The surface this nanobody covers on mitochondrial glutaredoxin-2 is built from short strands, the helices flanking them and the loops in between. It mixes hydrophobic side chains with polar and charged ones.

Target sequence: MASPKAVEVKNLISSDKVVIFSKTYCPYCKLAKEIFDKLKENYTAIELDLRDDGEEIQGILGEITGAKTVPRVFVKGNCLGGGSDVKTLYEKGELKTLVDA

Starting nanobody: QVQLVESVGGLVQPGDSLRLSCAASGPIFYPNNMAWFRQVPGKEREFVSHINILGDTKYADSVEGRFTISRDSAKRTVYLQMNTLAPEDTAAYYCAAVLSARKGDRLIFIIRSWGQGTLVTVSS

In silico complex, binder last:
Amino acid sequence: MASPKAVEVKNLISSDKVVIFSKTYCPYCKLAKEIFDKLKENYTAIELDLRDDGEEIQGILGEITGAKTVPRVFVKGNCLGGGSDVKTLYEKGELKTLVDA
Amino acid sequence: QVQLVESVGGLVQPGDSLRLSCAASGPIFYPNNMAWFRQVPGKEREFVSHINILGDTKYADSVEGRFTISRDSAKRTVYLQMNTLAPEDTAAYYCAAVLSARKGDRLIFIIRSWGQGTLVTVSS
Repeated sequence: MASPKAVEVKNLISSDKVVIFSKTYCPYCKLAKEIFDKLKENYTAIELDLRDDGEEIQGILGEITGAKTVPRVFVKGNCLGGGSDVKTLYEKGELKTLVDA
Repeated sequence: QVQLVESVGGLVQPGDSLRLSCAASGPIFYPNNMAWFRQVPGKEREFVSHINILGDTKYADSVEGRFTISRDSAKRTVYLQMNTLAPEDTAAYYCAAVLSARKGDRLIFIIRSWGQGTLVTVSS
């Protein structure tokens, strides 16, 4: 059964077309954001270092995605992985396909 | 790179059940978004079932009610339980790691990785 925090995290994942779990100081988080800027796509950034519950959210992301590092990037509910994964998808044109579908 | 290995299929009789598994491996991969496809020789590969990170499932009309997709994240494995098999279900079955988008009632897939496929034969 999902905990109340896990339900909250799943709601955050579903809250926008593009959701980036992020930390304000993270270079790979900036890379992911820049890629969506290049696509002219809005995104919701959830800055875990600015939230009291940031560590708890990271733990839940680890349980459901297999990695708790930032960025954790979601498009239409798909976990794309981190910044390098987003970059790879972008370079193949597959990120645009997913966003536009 | 994600590697996907399907279980051995088999030869079964009409009405039988068979459970396929697909073990996923690779650094930092979990079976978050997985699908099964099948291919009858000489035909295009067709969608069978899908499960996303939230646990939502979708089935092709031809298998809905008979097939069930499930996931065991601890084992990094996805399953396809196939009940009430008919000769029309004879095909090579492939698991796939995917990205998915819903457009109306349709799913659109980007395939990240294919399994090697496993043959299921239902005698006629």

Every structure and outcome here is a computed prediction, and none comes from an experiment. Residues are numbered sequentially along each chain, with no antibody numbering scheme. Substitutions are always in the nanobody, and each variant is compared with the working design, the best one so far.

## Positions 30, 33 and 101

What do Y30->Q and N33->D in CDR1 do alongside A101->L in CDR3? They are expected to hurt binding badly, and the model cannot place the variant reliably. In the starting design, Y30 rests on target T65 and G66, N33 hydrogen-bonds to target N78, and the nanobody's A101 only grazes the surface. Losing a ring, adding a charge or adding bulk could each be responsible.

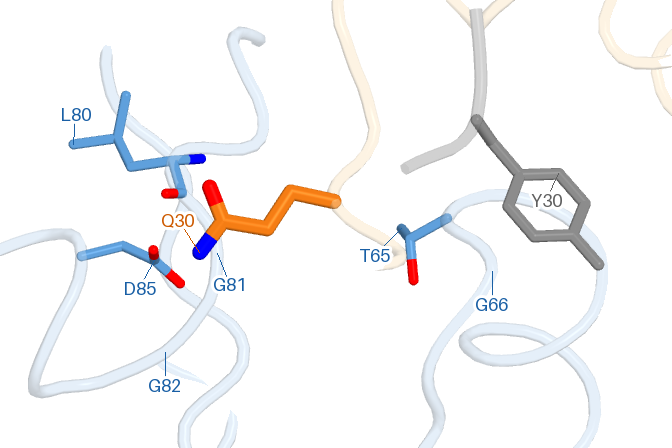
Y30->Q laid onto the earlier pose near target T65 and G66, with the old side chain gray, the new one orange and target residues blue. Each close-up shows one of several predicted models, with close polar atoms joined by dashes; the text follows the consensus of the predictions, so the two can differ.

## Positions 54, 100 and 110

How does L54->R in CDR2 fare with S100->G and I110->T in CDR3? Predicted binding is far poorer, with no dependable pose. L54 lies against target K10, so arginine may bring like charges together. Glycine removes the S100 hydroxyl near target N78, and threonine offers less hydrophobic surface than I110 presents to target E94 and T97.

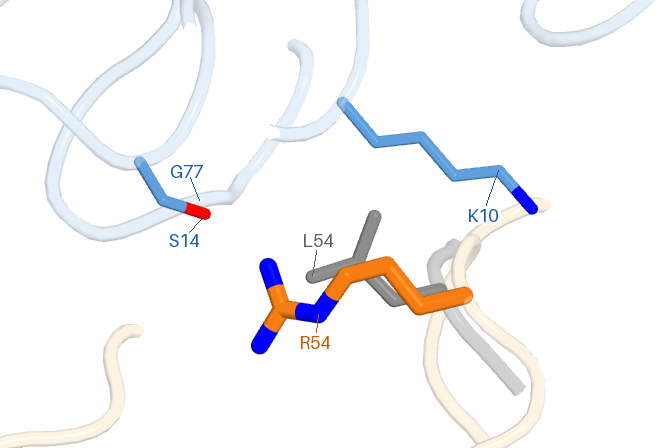
L54->R overlaid on the earlier pose, with target K10, S14 and G77.

## Positions 30, 53 and 99

What if Y30->H, I53->H in CDR2 and L99->T in CDR3 come together? The variant ranks far worse, and its placement is uncertain. Besides altering position 30, it makes two hydrophobic contacts more polar: I53 against target I64, and L99 against target N78, L80, L89 and L98. Threonine seems a poor match for that leucine cluster, though it is not tested alone.

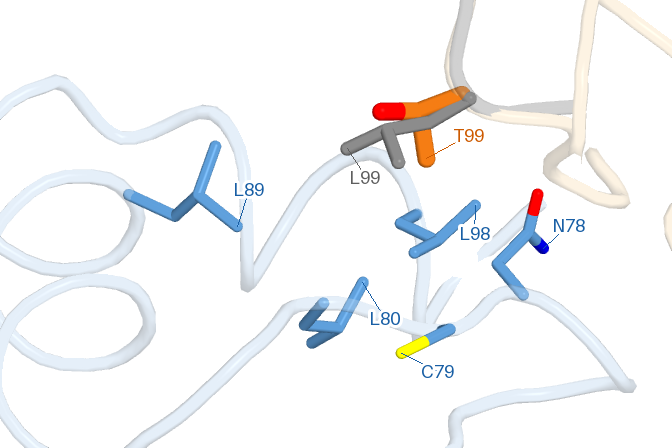
L99->T overlaid on the earlier pose, with target N78, L80, L89 and L98.

## Positions 100, 108 and 112

What comes of S100->A, I108->D and R112->G, all in CDR3? Affinity is expected to fall sharply, and no convincing complex forms. Alanine cannot make the side-chain hydrogen bond from S100 to target N78. I108 and R112 hardly reach the target, but a new charge or a flexible glycine might unsettle the loop. The starting design remains the working design.

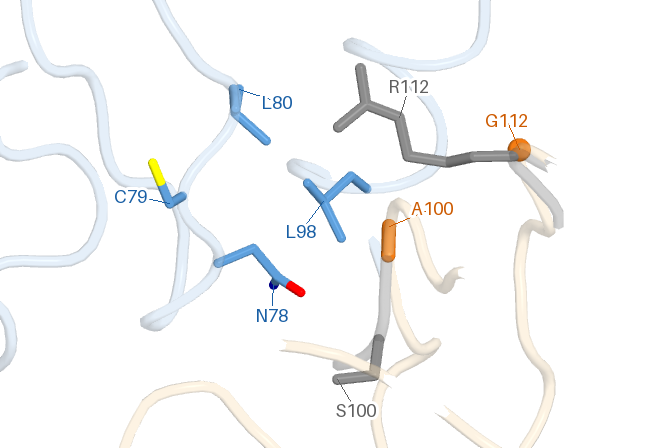
S100->A and R112->G overlaid on the earlier pose, with target N78, C79, L80 and L98.

## Positions 33, 54 and 99

What is the effect of N33->S, L54->F and L99->Y? This is a better predicted binder, and it becomes the working design. F54 keeps the contact with target K10 and extends to I13. Y99 holds target N78, L80 and L98 but lets go of L89, while S33 gives up the hydrogen bond to N78.

The pose also shifts: nanobody D56 gains a salt bridge with target K10, and I110 leaves target E94. The rings plausibly cover hydrophobic surface better than the leucines do, but the credit belongs to the set.

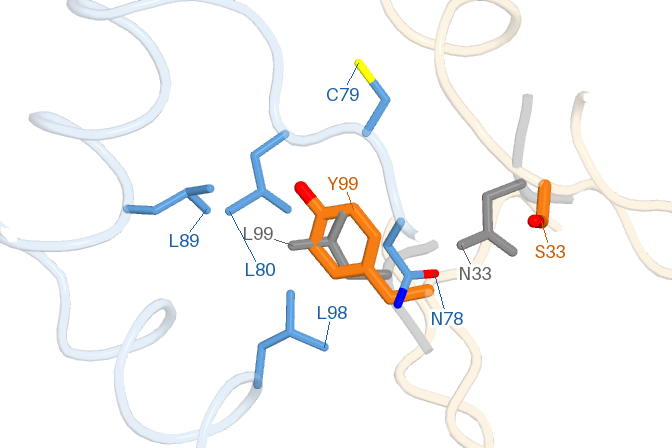
L99->Y and N33->S beside target N78, L80, L89 and L98.

## Position 30

What does Y30->F do by itself? It is expected to hurt greatly, leaving no trustworthy pose. Only a hydroxyl is removed, and the tyrosine's contacts here are packing against target T65 and G66, which phenylalanine could in principle supply. The contacts do not explain this result.

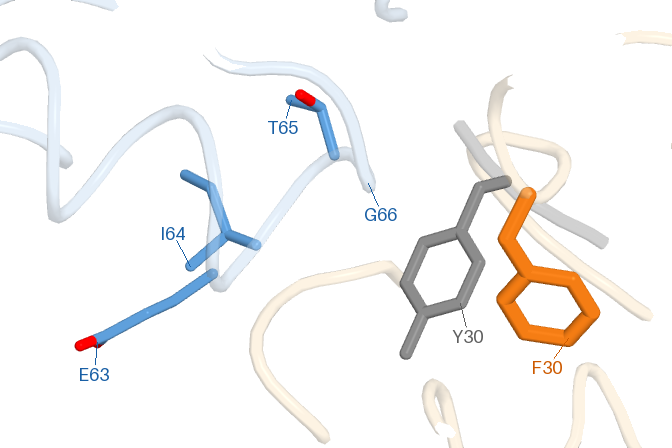
Y30->F beside target I64, T65 and G66.

## Positions 30, 54 and 110

And Y30->F joined by F54->L and I110->L? This too ranks far worse, without a settled placement. The variant removes the ring lying on target K10 and I13 and reshapes the side chain on target T97 and L98. Since Y30->F alone already does as much predicted damage, little can be learned about the other two.

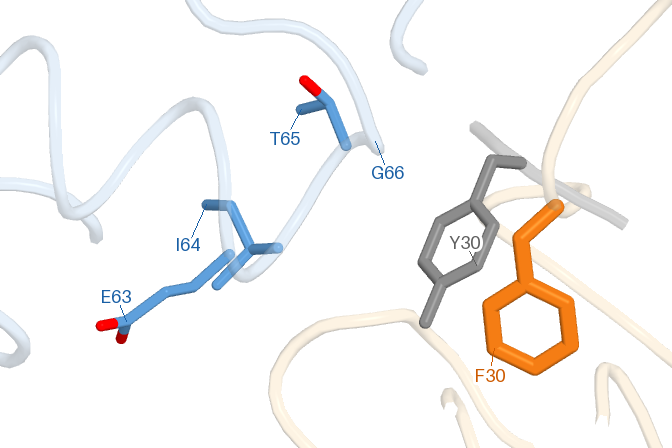
Y30->F overlaid on the earlier pose, with target I64, T65 and G66.

## Position 99

How does the interface respond to Y99->E? Predicted affinity drops steeply, and the model finds no reliable way to dock the nanobody. Y99 sits on target N78, L80 and L98. Glutamate would put a negative charge against leucines that cannot compensate for the water it sheds, a likely reason for the loss.

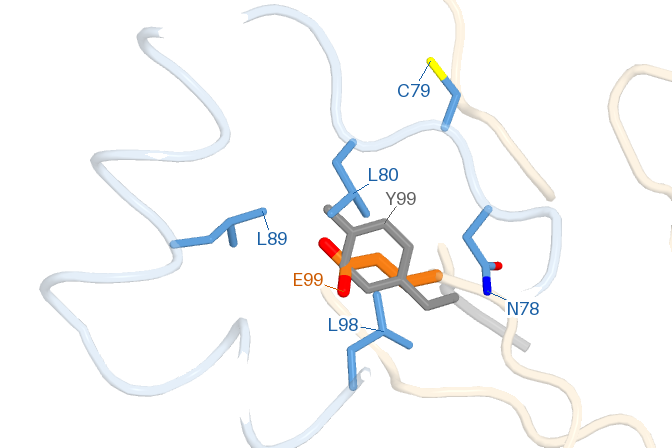
Y99->E overlaid on the earlier pose, with target N78, L80 and L98.

## Positions 30, 54 and 100

Where do Y30->I, F54->L and S100->L lead? They give a much poorer predicted binder with an uncertain pose. The rings on target T65 and G66 and on target K10 and I13 both go. S100 now hydrogen-bonds to target N78 through its backbone, which leucine could also do, though its bulk may get in the way.

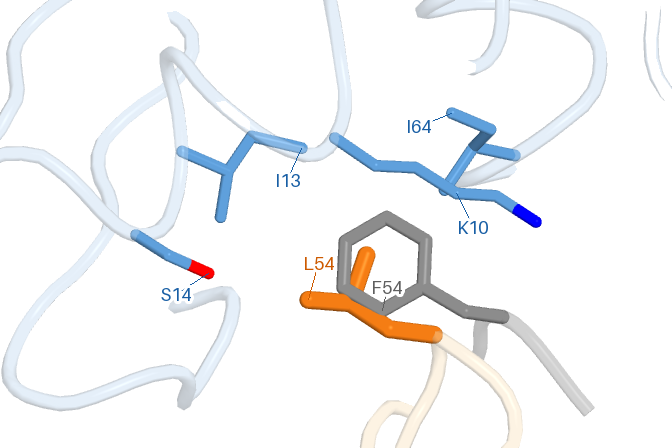
F54->L beside target K10, I13 and I64.

## Position 101

What does A101->V in CDR3 change? It is expected to enhance affinity, and the working design now carries it. The nanobody's alanine rests on the target's own A101, and valine keeps that contact while reaching target K76. Its extra methyl groups probably fill a little space beside the lysine's hydrocarbon stem. Across the interface, nanobody Y30 also picks up target A67 and R72.

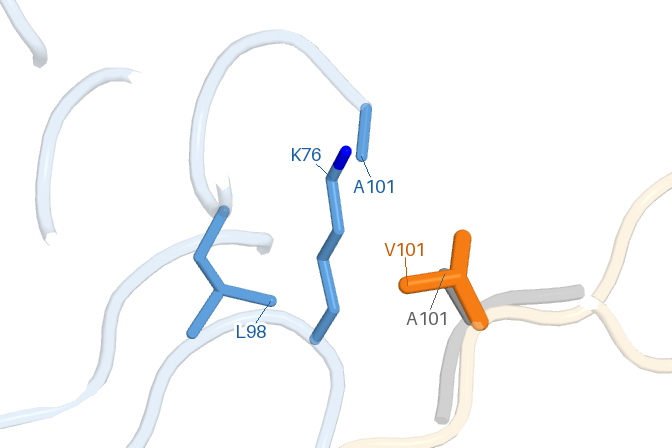
Nanobody A101->V beside target K76, L98 and A101.

## Position 99 again

What happens with Y99->L, a return to the starting residue? The variant ranks far worse. Leucine still touches target N78 and L98 but loses L80, and nanobody Y30 comes away from target A67 and R72. Leucine does reach L80 in the starting pose, so the inference is that the present arrangement needs tyrosine's broader side chain to span the patch.

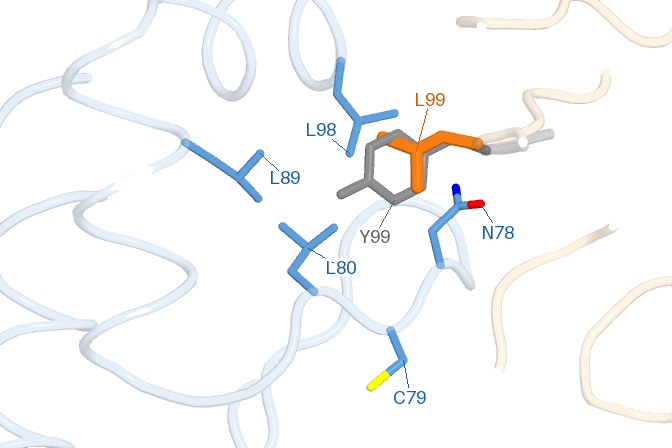
Y99->L beside target N78, L80 and L98.

## Position 30 again

How does Y30->I fare alone? Predicted binding is about the same, so tyrosine stays. In the working design, Y30 lies against target A67, R72 and G81 and hydrogen-bonds to R72. Isoleucine trades all of this for contact with target C79, suggesting that neither the ring nor its hydrogen bond is essential here.

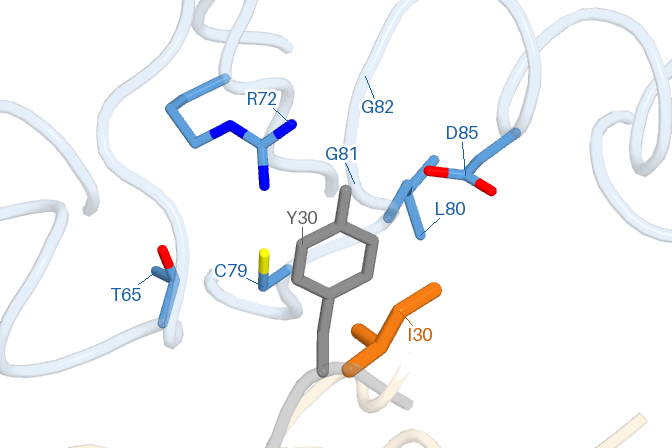
Y30->I beside target R72, C79 and G81.

## Positions 33, 53 and 54

What about S33->N with I53->F and F54->W? The combination is expected to reduce affinity and is set aside. Locally the contacts grow: N33 regains its hydrogen bond to target N78, F53 goes from skimming the surface to pressing on target I13, I64, F74 and G77, and W54 adds target V9 to K10, I13 and I64.

Meanwhile, nanobody Y30 exchanges target R72 for G66, and P31 loses target T65. A bulkier CDR2 may be displacing CDR1. More contact need not mean a better predicted fit.

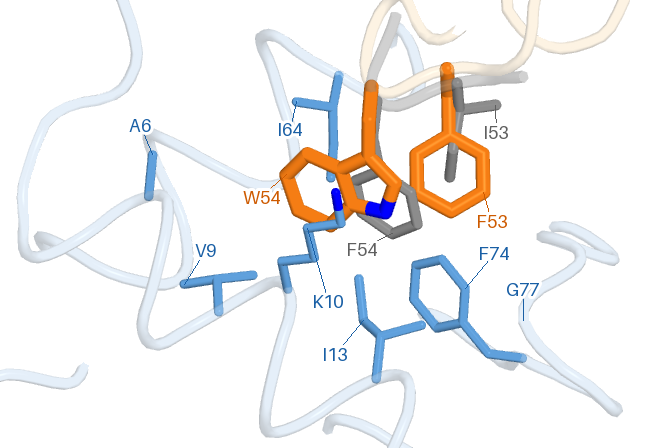
F54->W and I53->F beside target V9, K10, I13, I64 and F74.

## Position 33

What does S33->N do on its own? The ranking is essentially unchanged, and the working design keeps serine. Asparagine restores the hydrogen bond to target N78, while nanobody Y30 moves from target A67, R72 and G81 to G66, so gains and losses may cancel. This points to the CDR2 substitutions as the likelier trouble in the previous variant.

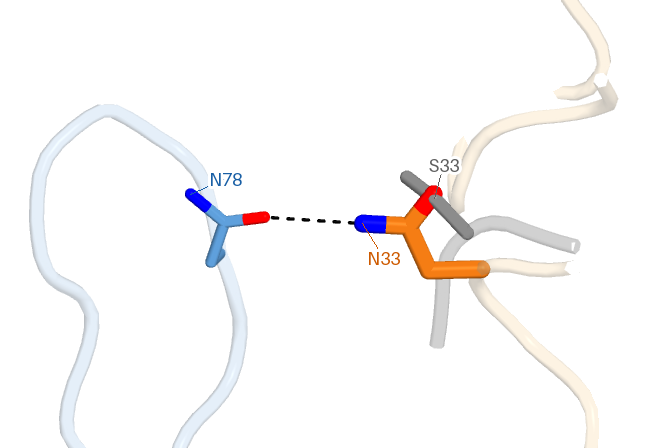
S33->N beside target N78.

## Positions 30, 31 and 33

How do Y30->F, P31->T and S33->N behave together in CDR1? They are expected to help, and all three enter the working design. F30 settles on target T65 and G66 instead of the tyrosine's spot by R72. T31 leaves the proline's contact with target T65 and just brushes C79 and G81, while N33 hydrogen-bonds to target N78.

Alone, Y30->F ranked far worse in an earlier background and S33->N made no difference. Removing the rigid proline may let the loop seat both, but P31->T is never tested separately.

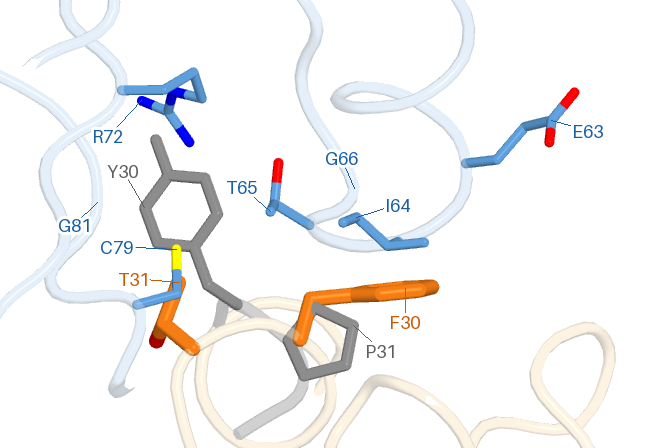
Y30->F and P31->T beside target T65, G66, C79 and G81.

## Position 103

What follows from K103->P in CDR3? Predicted binding suffers greatly, and lysine is kept. K103 only skims target A101, and proline makes no lasting contact. So small a loss hardly explains the result. Proline may instead distort the loop that presents nanobody Y99, S100 and V101.

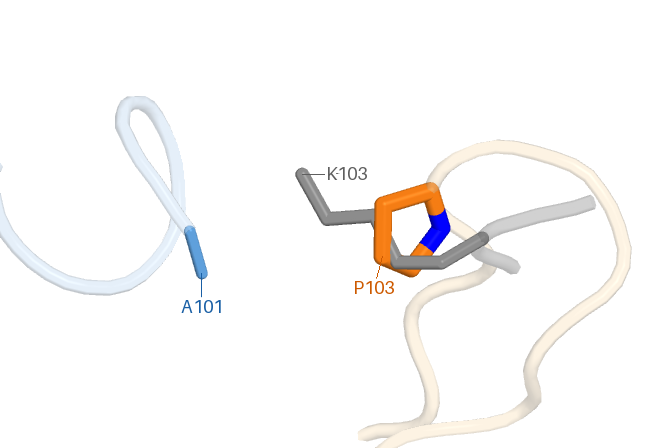
K103->P beside target A101.

## Position 30 in the revised loop

What does F30->G do? It makes a poorer predicted binder, so phenylalanine stays. The ring lies across target T65 and G66, whereas glycine scarcely reaches target I64 and T65. Lost packing and a looser backbone are both plausible causes.

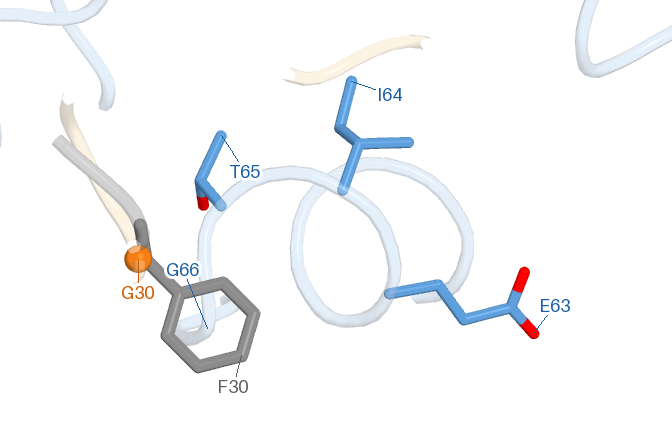
F30->G beside target I64, T65 and G66.

## What the target wants

The best design overall is the one completed by Y30->F, P31->T and S33->N. It also carries L54->F, L99->Y and A101->V, while position 33 is back to its original asparagine. It ranks far better than the start, and its interface is predicted with confidence.

Final nanobody: QVQLVESVGGLVQPGDSLRLSCAASGPIFFTNNMAWFRQVPGKEREFVSHINIFGDTKYADSVEGRFTISRDSAKRTVYLQMNTLAPEDTAAYYCAAVYSVRKGDRLIFIIRSWGQGTLVTVSS

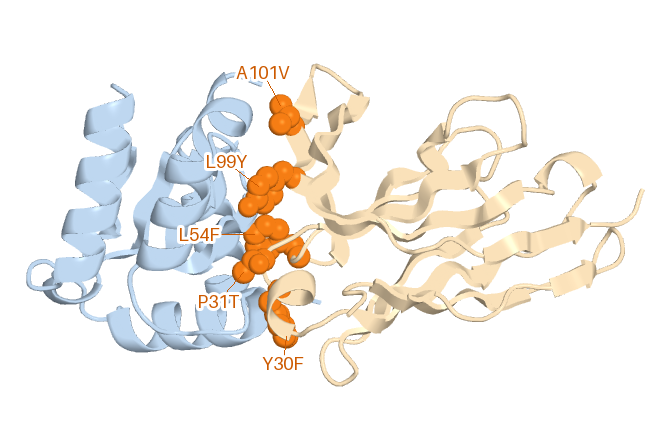
The final complex, with the target pale blue, the nanobody pale orange and side chains that differ from the start as orange spheres.

The predictions favor hydrophobic packing from all three CDRs. The clearest preference is for tyrosine at nanobody position 99, over target N78, L80 and L98, where leucine and glutamate both rank far worse. Valine at 101 suits the space by target K76 and A101. Phenylalanine at 54 covers target K10, I13 and I64, and I110 rests on target T97 and L98, though neither is tested alone. Position 30 favors a side chain that can pack, with the choice depending on its neighbors: phenylalanine on target T65 and G66 does well in the loop containing T31 and N33.

Polar contacts complete the modelled interface. Nanobody N33 and the S100 backbone hydrogen-bond to target N78, while nanobody D56 and R112 form salt bridges with target K10 and E94.

The predictions argue against a negative charge at 99, proline at 103, glycine at 30 and enlarging 53 and 54 together. Every variant that replaces S100 also ranks far worse, always with other substitutions present, so keeping that serine is the cautious choice.